User: The target is the bacterial UPF0235 protein EPN42_14105, and the reference to start from is a nanobody.
Target sequence: MCTSACSRTPPSAPESRSERLLRVHVRPGARAECVSVTDDGGLLVATRARAVDGRANEAVRRLVAQAAGVPLREVLLVHGERSRTKLLQIANLTPQEALANVERNSR
Starting nanobody sequence: QVQLVETGGGLVQAGGSLRLSCVASGGISSILLIGWFRQAPGKERDFVAGINLRSGSTYYQDSVKGRFTISRDNAKNTVYLQMNSLKPEDTAVYYCKAFVRSPSSPDGTTSVWGRGTLVTVSS

Folding the sequences together gives this model.
Amino acid sequence: MCTSACSRTPPSAPESRSERLLRVHVRPGARAECVSVTDDGGLLVATRARAVDGRANEAVRRLVAQAAGVPLREVLLVHGERSRTKLLQIANLTPQEALANVERNSR
Amino acid sequence: QVQLVETGGGLVQAGGSLRLSCVASGGISSILLIGWFRQAPGKERDFVAGINLRSGSTYYQDSVKGRFTISRDNAKNTVYLQMNSLKPEDTAVYYCKAFVRSPSSPDGTTSVWGRGTLVTVSS
């Protein structure tokens, strides 16, 4: 569980189909793995995987897939392979649906 | 095997317009998402716009929103990038990229780049 006193409501409603890709900020080398929704309508992903090579990318995709309740193959890393800020698309969800799933699946 | 060819680049004055085309061939039914990216000299490739080919949903980087429009023509297997109100900072090589379902790959998906088309916006 990745709890923060700063967790808050999703920042905006309604630019559904014509909006930004799902933004993910990655915290590599963390002691615990978690996924949480950020104030600005993205995800924070903490992973034990180190920042180097493709290990962090695979860990991020896996954690997002688990948190959103979708198969791994549906989580596309669109941009940011070498960046802590990544843009993702889940093939069969909008970003808003993905965020809602993550919030619902966290306790 | 999916292949992508970009066309439509060229030289244009600031304030002008261009339309880029990304023509897809081979295995087209397997394409999930097509995105446009650009690379200015000395910079990394950066995302510009994308279209989910199943839902039709479109996505834009903030710096191009309202000026660029991504669209598709399924009969021609083509995705377009209409670029209006062009600025010198839009100068780059523009690439399209397809995200493709590939059951034989380790992740079940793979990606393919086009060769790129140069856009130069003069002041």
Every structure and binding effect discussed here is a computed estimate, at best a reasonable guess, and none has been measured. Residues are numbered sequentially along each chain as shown, not by an antibody scheme.

The first candidate is N52L+T58S+F99M. In the reference, the side chain of N52, in CDR2, hydrogen-bonds to the backbone of the target's A91. T58, also in CDR2, only grazes the target's E19, and F99, in CDR3, packs against the target's L76 and V78. Is predicted binding better or worse with the three substitutions together?

Model: Worse, by a wide margin in the prediction. The model no longer settles on a placement for the binder, so there are no new contacts to read. Leucine cannot hydrogen-bond through its side chain as N52 does, which may contribute, but three substitutions move together and the blame can't be divided. The starting design stays the reference.

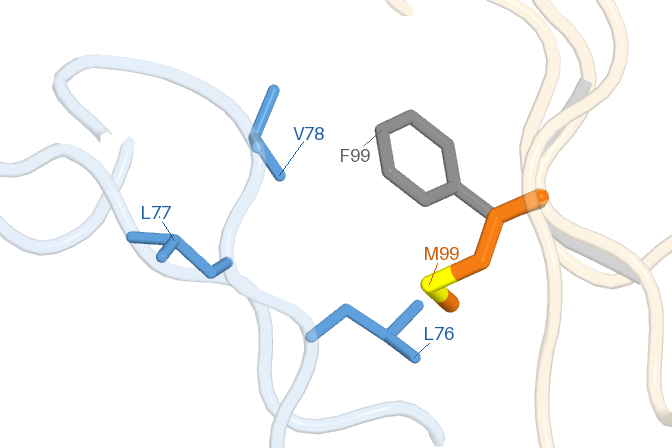
F99M, with the new side chain (orange) laid onto the earlier design's pose beside the old one (gray) and the target's L76, L77 and V78 (blue). Dashes in these pictures mark polar contacts in a single prediction; the description keeps to bonds found in a majority of the models.

User: Next is a single substitution, L33I. L33 sits in CDR1 and packs on the target's L76 and Q89. Would you expect L33I to destabilise the binder–target complex?

Model: Yes, the complex is predicted to be strongly destabilised, and again no reliable placement emerges. Isoleucine is as oily as leucine and the same size, but it branches closer to the backbone. The spot may be sensitive to side-chain shape, though the contacts alone don't explain so large a drop. The reference is unchanged.

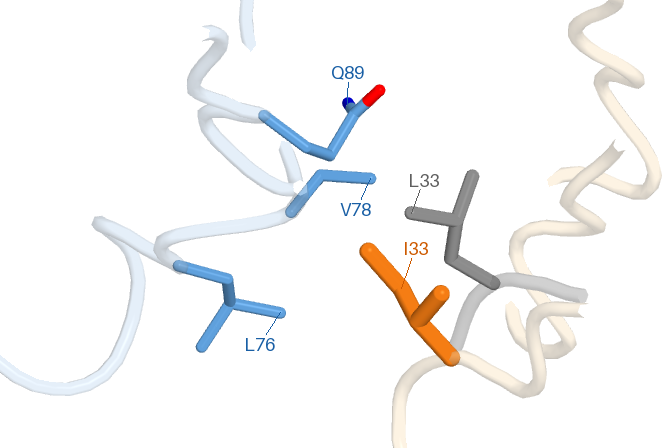
L33I beside the target's L76, V78 and Q89.

User: Now Y59K+K97Y+F99I. Y59, in CDR2, packs on the target's E19, L21, Q89 and P95 and also hydrogen-bonds to Q89. K97, in CDR3, lies at the edge of contact with the target's V78 and E81. F99 packs on L76 and V78. In the computational model, does this trio tighten or loosen the complex?

Model: It loosens the modelled complex severely, leaving the binder without a dependable position. One plausible cost is at position 97, where tyrosine gives up a positive charge near the acidic E81. Y59K also removes an aromatic ring, however, and nothing here separates the three. The starting design remains the reference.

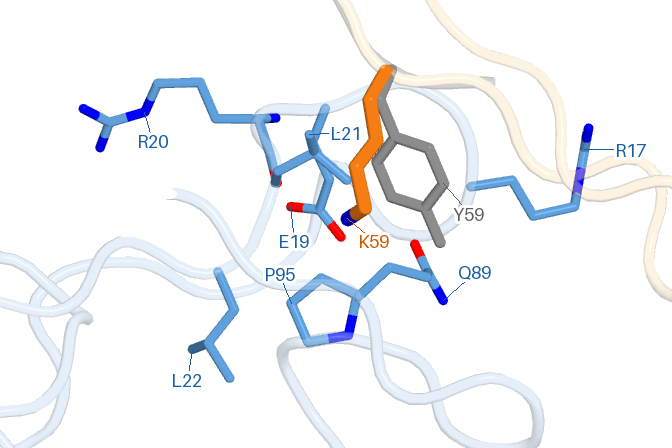
Y59K laid onto the earlier design's pose, with the target's R17, E19, R20, L21, L22, Q89 and P95.

User: Back to CDR1 with L32Y. L32 packs on the target's L76. Is predicted binding better or worse with tyrosine there?

Model: Worse, though not as drastically as in the earlier candidates. The pose holds, and Y32 packs on both L76 and A91, so the predicted contact actually grows. The contacts therefore don't explain the loss. Tyrosine is bulkier and more polar than leucine, which may suit this oily spot less well. The reference keeps L32.

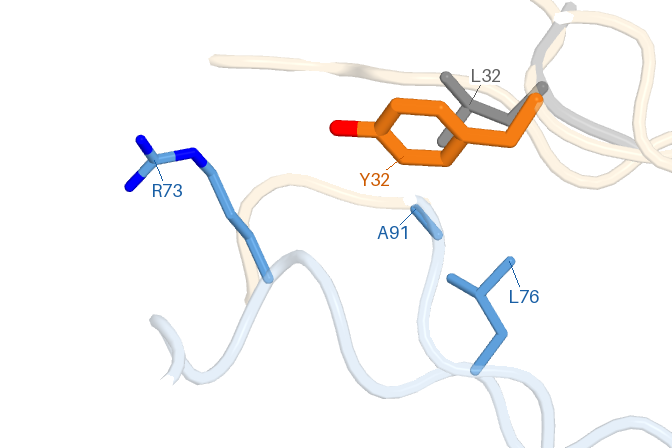
L32Y beside the target's R73, L76 and A91.

User: The next candidate is L33H+Y59D+D107Y. L33 packs on L76 and Q89, and Y59 covers E19, L21, Q89 and P95 while hydrogen-bonding to Q89. D107, in CDR3, forms a salt bridge with the target's R61, although the like-charged E58 is close by. Would you expect these substitutions to destabilise the complex?

Model: Yes, the prediction is a large destabilisation, with no trustworthy arrangement of the two chains. D107Y removes the negative charge that pairs with R61, while Y59D places one near E19. Both could hurt, but the candidate can't say which matters most. The starting design stays in place.

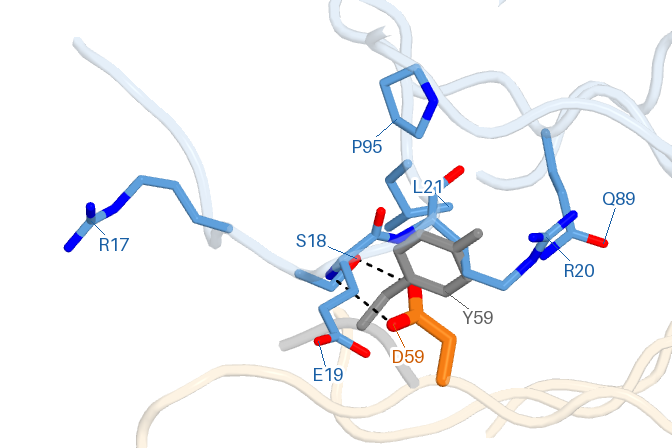
Y59D, from the triple candidate, beside the target's R17, S18, E19, R20, L21, Q89 and P95.

User: What about F99D alone? F99 packs on the target's L76 and V78. In the computational model, does it tighten or loosen the complex?

Model: It loosens the complex greatly in the model, and the binder's position is lost. The likely reason is simple: aspartate brings a negative charge to a place where F99 was resting on two oily side chains. Neither L76 nor V78 can compensate for that charge. The reference is still the starting design.

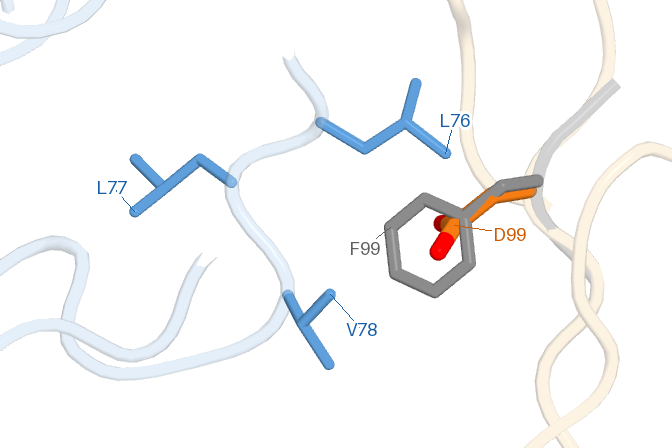
F99D laid onto the earlier design's pose, with the target's L76, L77 and V78.

User: Y59 again, this time Y59V alone. The tyrosine packs on E19, L21, Q89 and P95, with a hydrogen bond to Q89. Is predicted binding better or worse with valine?

Model: Much worse, according to the prediction, and the model finds no convincing pose. Valine is far smaller than tyrosine and its side chain cannot hydrogen-bond, so it probably cannot replace either the broad packing or the link to Q89. Y59 stays in the reference.

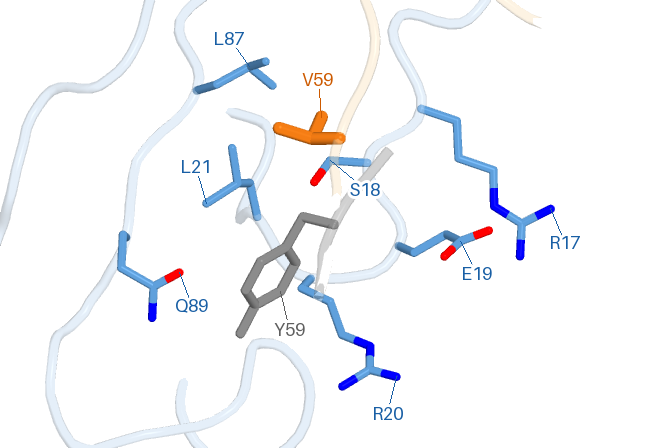
Y59V beside the target's R17, S18, E19, R20, L21, L87 and Q89.

User: K97 makes only marginal contact with V78 and E81 in the reference. Would you expect K97T to destabilise the complex?

Model: Yes, and the predicted loss is large, with the binder's placement becoming uncertain. Threonine is shorter and uncharged, so the likely cost is the positive charge near the target's acidic E81. The contacts listed for K97 are slight, though, and don't fully account for a drop of this size. The reference keeps K97.

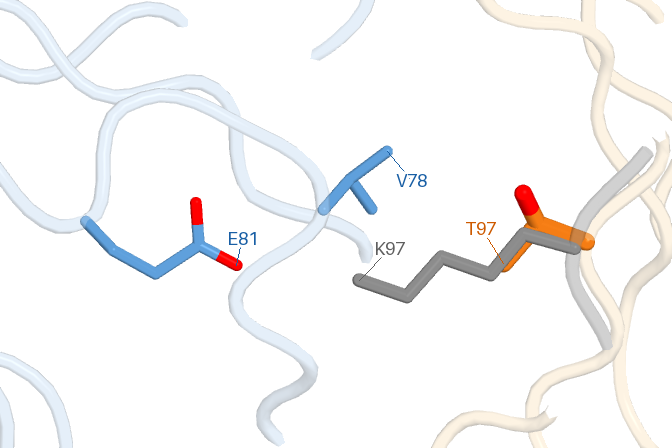
K97T laid onto the earlier design's pose, with the target's V78 and E81.

User: Y59D came up earlier alongside two other substitutions. Taken alone, it replaces the same tyrosine, with its packing on E19, L21, Q89 and P95 and its hydrogen bond to Q89. In the computational model, does it tighten or loosen the complex?

Model: It loosens the modelled complex badly, again with no settled pose. So Y59D is enough by itself to cause a large predicted loss, although that doesn't clear L33H or D107Y. Aspartate is small and negative, and repulsion from the target's E19 is a likely part of the problem. The starting design carries on as the reference.

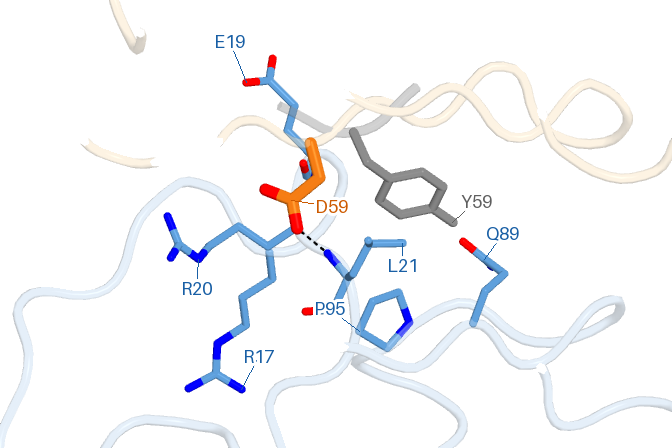
Y59D as a single substitution, beside the target's R17, E19, R20, L21, Q89 and P95.

User: And K97G? It removes the whole side chain that lies near V78 and E81. Is predicted binding better or worse?

Model: Worse, and again by a large margin in the prediction, with no firm placement. Glycine and threonine have in common that both lack lysine's length and positive charge, which supports the idea that the charge near E81 matters. The reference is unchanged.

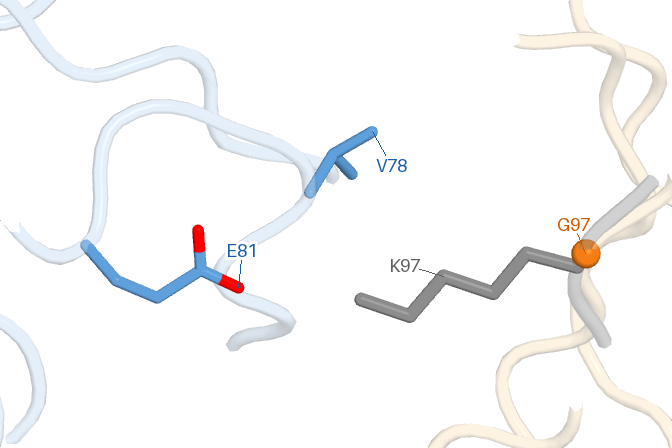
K97G laid onto the earlier design's pose, with the target's V78 and E81.

User: Next, I28T+F99I+T109Q. I28, in CDR1, has no steady contact with the target. F99 packs on L76 and V78, and T109, in CDR3, packs on L76. Would you expect this combination to destabilise the complex?

Model: No, the complex is predicted to be more stable, and this candidate becomes the new reference. I99 packs on V78, while Q109 packs on L77 and its side chain hydrogen-bonds to L77's backbone. T28 still has no steady contact.

Other binder residues shift too. L33 adds packing on V78, the K97 side chain hydrogen-bonds to V78's backbone, and N52 trades its bond at A91 for one to Q89. F37 loses its packing on V78, and F47 loses its packing on H79. Glutamine's longer polar side chain plausibly helps, but the gain belongs to the three substitutions jointly.

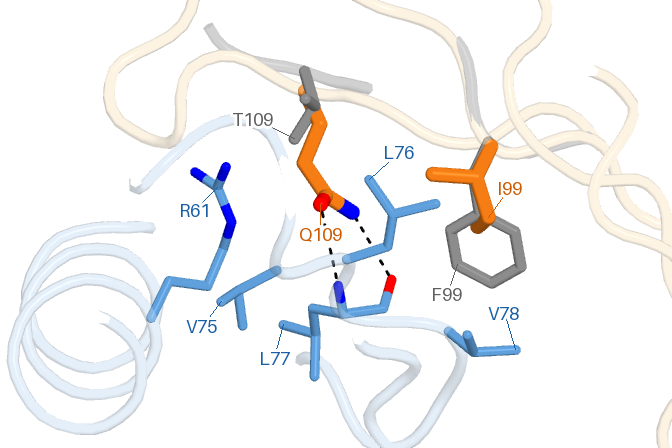
T109Q and F99I, with the old binder laid onto the new pose, beside the target's R61, V75, L76, L77 and V78.

User: So the reference now carries T28, I99 and Q109. Take Q109N: Q109 packs on L77 and bonds to its backbone. In the computational model, does asparagine tighten or loosen the complex?

Model: It loosens the modelled complex, so Q109 stays. N109 only skims the target's R61 and L76, and its link to L77 is gone. Asparagine carries the same polar group on a shorter side chain, so it probably falls short. I99 also loses its packing on V78, while F37 regains its own.

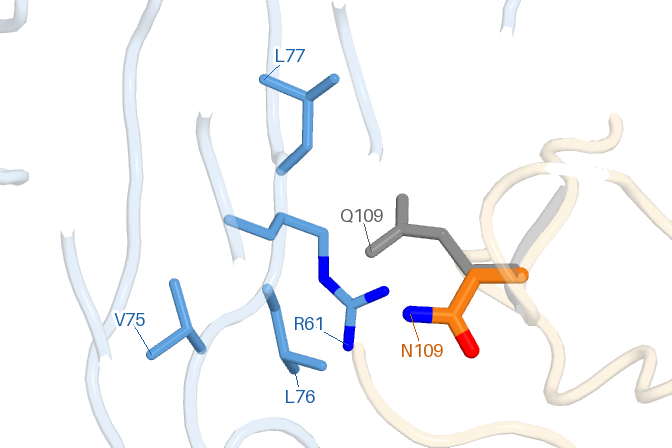
Q109N beside the target's R61, V75, L76 and L77.

User: Now Y59R in that reference. Here Y59 packs on E19, L21 and Q89 and hydrogen-bonds to Q89. Is predicted binding better or worse with arginine?

Model: Better in the prediction, and R59 joins the reference. It packs on E19, R20, L21 and Q89, and its side chain hydrogen-bonds to the backbone of the target's L93. S57, nearby in CDR2, gains a hydrogen bond to Q89. Arginine is long and positively charged, so it can probably offer both reach and a favourable charge near E19.

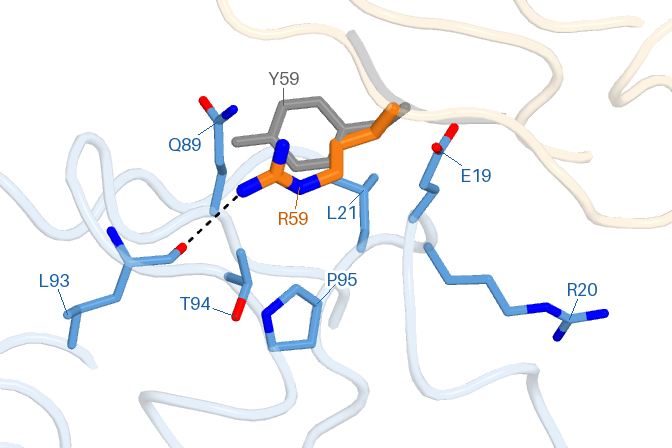
Y59R beside the target's E19, R20, L21, Q89, L93, T94 and P95.

User: With R59 in place, consider S55T. S55, in CDR2, just brushes the target's A91. Would you expect it to destabilise the complex?

Model: No, complex stability is predicted to stay about the same, and the reference keeps S55. T55 lightly touches A91 and N92, while the binder's R54 comes near the like-charged R73 of the target. Threonine adds only one small group at the fringe of the interface, which fits the lack of effect.

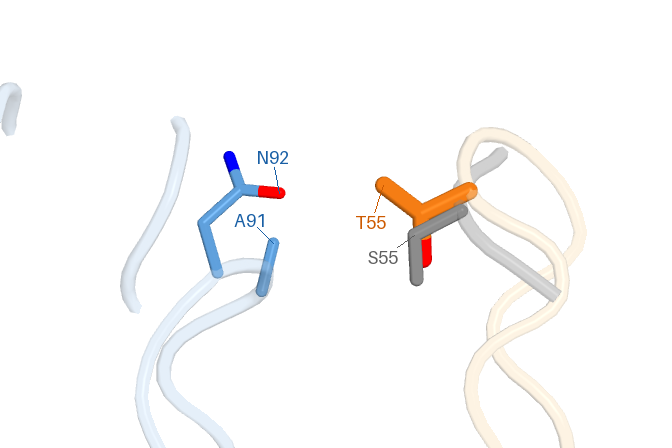
S55T beside the target's A91 and N92.

User: I99 packs on V78 in the current reference. In the computational model, does I99L tighten or loosen the complex?

Model: It loosens the complex drastically in the model. The binder adopts a different pose, in which L99 packs on the target's R20 and L21 instead of V78. The two side chains are equally oily and equal in size, so the difference may lie in their shape, but the contacts don't show why the pose moves. I99 is retained.

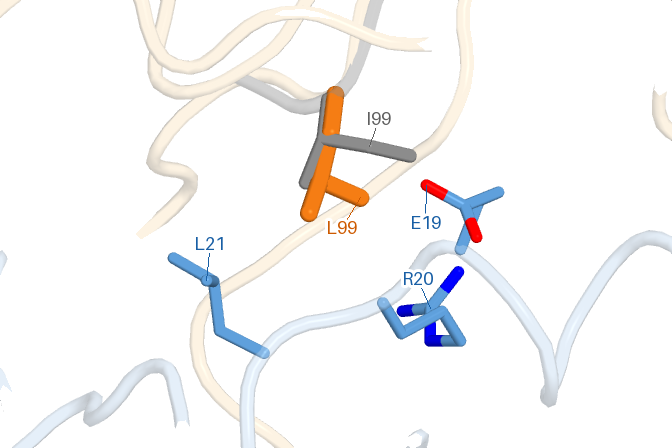
I99L, with the old binder laid onto the new pose, beside the target's E19, R20 and L21.

User: Next is L53M+T58I+R59Y, all in CDR2. L53 has no steady contact, and T58 barely meets E19. R59 packs on E19, R20, L21 and Q89 and bonds to L93's backbone. Is predicted binding better or worse?

Model: Worse, so the reference stands. Y59 packs on E19, L21 and Q89 and hydrogen-bonds to Q89, but contact with R20 and L93 is lost, as is S57's bond to Q89. I58 pairs backbone to backbone with E19, R45's backbone bonds to H79, and M53 still has no steady contact. Losing arginine's reach and charge may explain the result, though the substitutions came together.

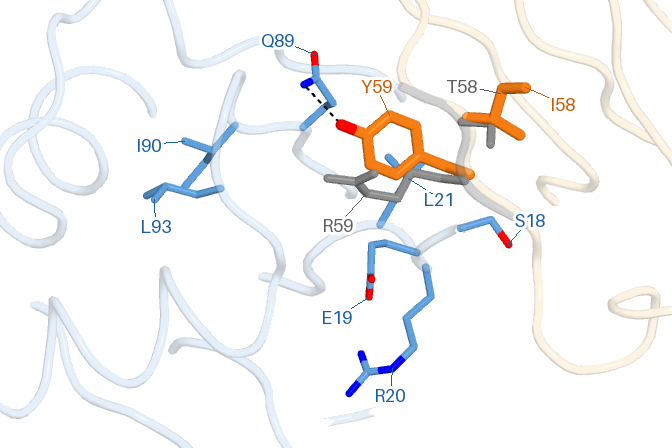
R59Y and T58I beside the target's S18, E19, R20, L21, Q89, I90 and L93.

User: Then T58I alone, with T58 still only grazing E19. Would you expect it to destabilise the complex?

Model: No, stability is predicted to stay about the same, so T58 remains. I58 touches E19 just as lightly. S57 loses its bond to Q89 and D62 its packing on R20, yet the prediction hardly responds. T58I alone therefore doesn't account for the previous candidate's loss.

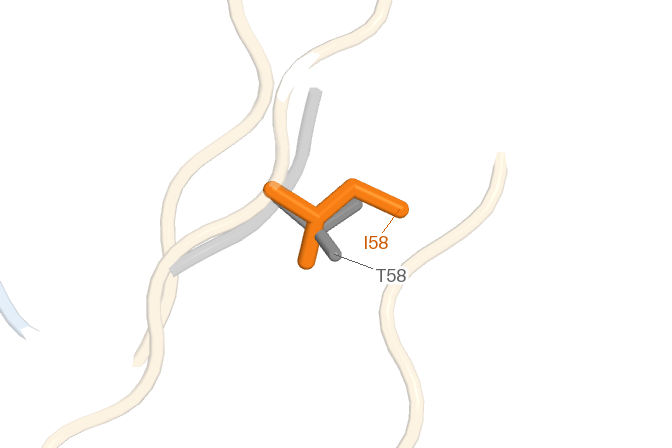
T58I, at a spot where no target residue is close enough to be drawn.

User: Which design is the best overall, and what does its interface look like?

Model: It is the starting nanobody with I28T+F99I+T109Q+Y59R, predicted to bind far better than the start.
Final nanobody sequence: QVQLVETGGGLVQAGGSLRLSCVASGGTSSILLIGWFRQAPGKERDFVAGINLRSGSTRYQDSVKGRFTISRDNAKNTVYLQMNSLKPEDTAVYYCKAIVRSPSSPDGQTSVWGRGTLVTVSS
In the computed complex, L32 and L33 cover L76, with L33 also reaching V78 and Q89. R59 spans E19 to Q89 and bonds to L93's backbone, while N52 and S57 bond to Q89. I99 packs on V78, and Q109 holds L77. Around them, K97 forms a salt bridge with E81, D62 with R20, and K65 with E19.

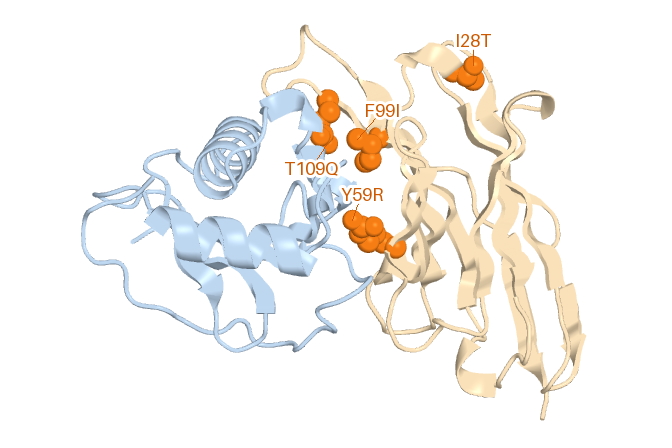
The whole final complex, with the target in pale blue, the binder in pale orange and the side chains that differ from the start as orange spheres.

User: What does this target want from a binder, then?

Model: The predictions favor an oily centre ringed by matched polar and charged contacts. For the strand around L76 and V78, they favor leucine at 32 and 33: tyrosine at 32 is worse, and even isoleucine at 33 is much worse. Position 99 needs an oily side chain of the right shape. Isoleucine works in the improved design, where leucine does not, and aspartate fails in the original. Isoleucine also appears in a failed trio, so its surroundings matter.

Position 59 wants a long side chain that can both pack and hydrogen-bond. Arginine is favored over tyrosine, while valine and aspartate are poor choices. Lysine was only tried within a failed trio, so it remains unresolved. Position 97 should keep its lysine near E81, since threonine and glycine both fare much worse. At 109, glutamine is favored over the shorter asparagine, though its advantage over threonine was seen only in combination.

Positions 55 and 58 tolerate the single changes tried, so they offer little leverage. Above all, avoid negative charge near E19 or against the oily strand, and don't assume that similar side chains are interchangeable or that an extra contact means tighter predicted binding.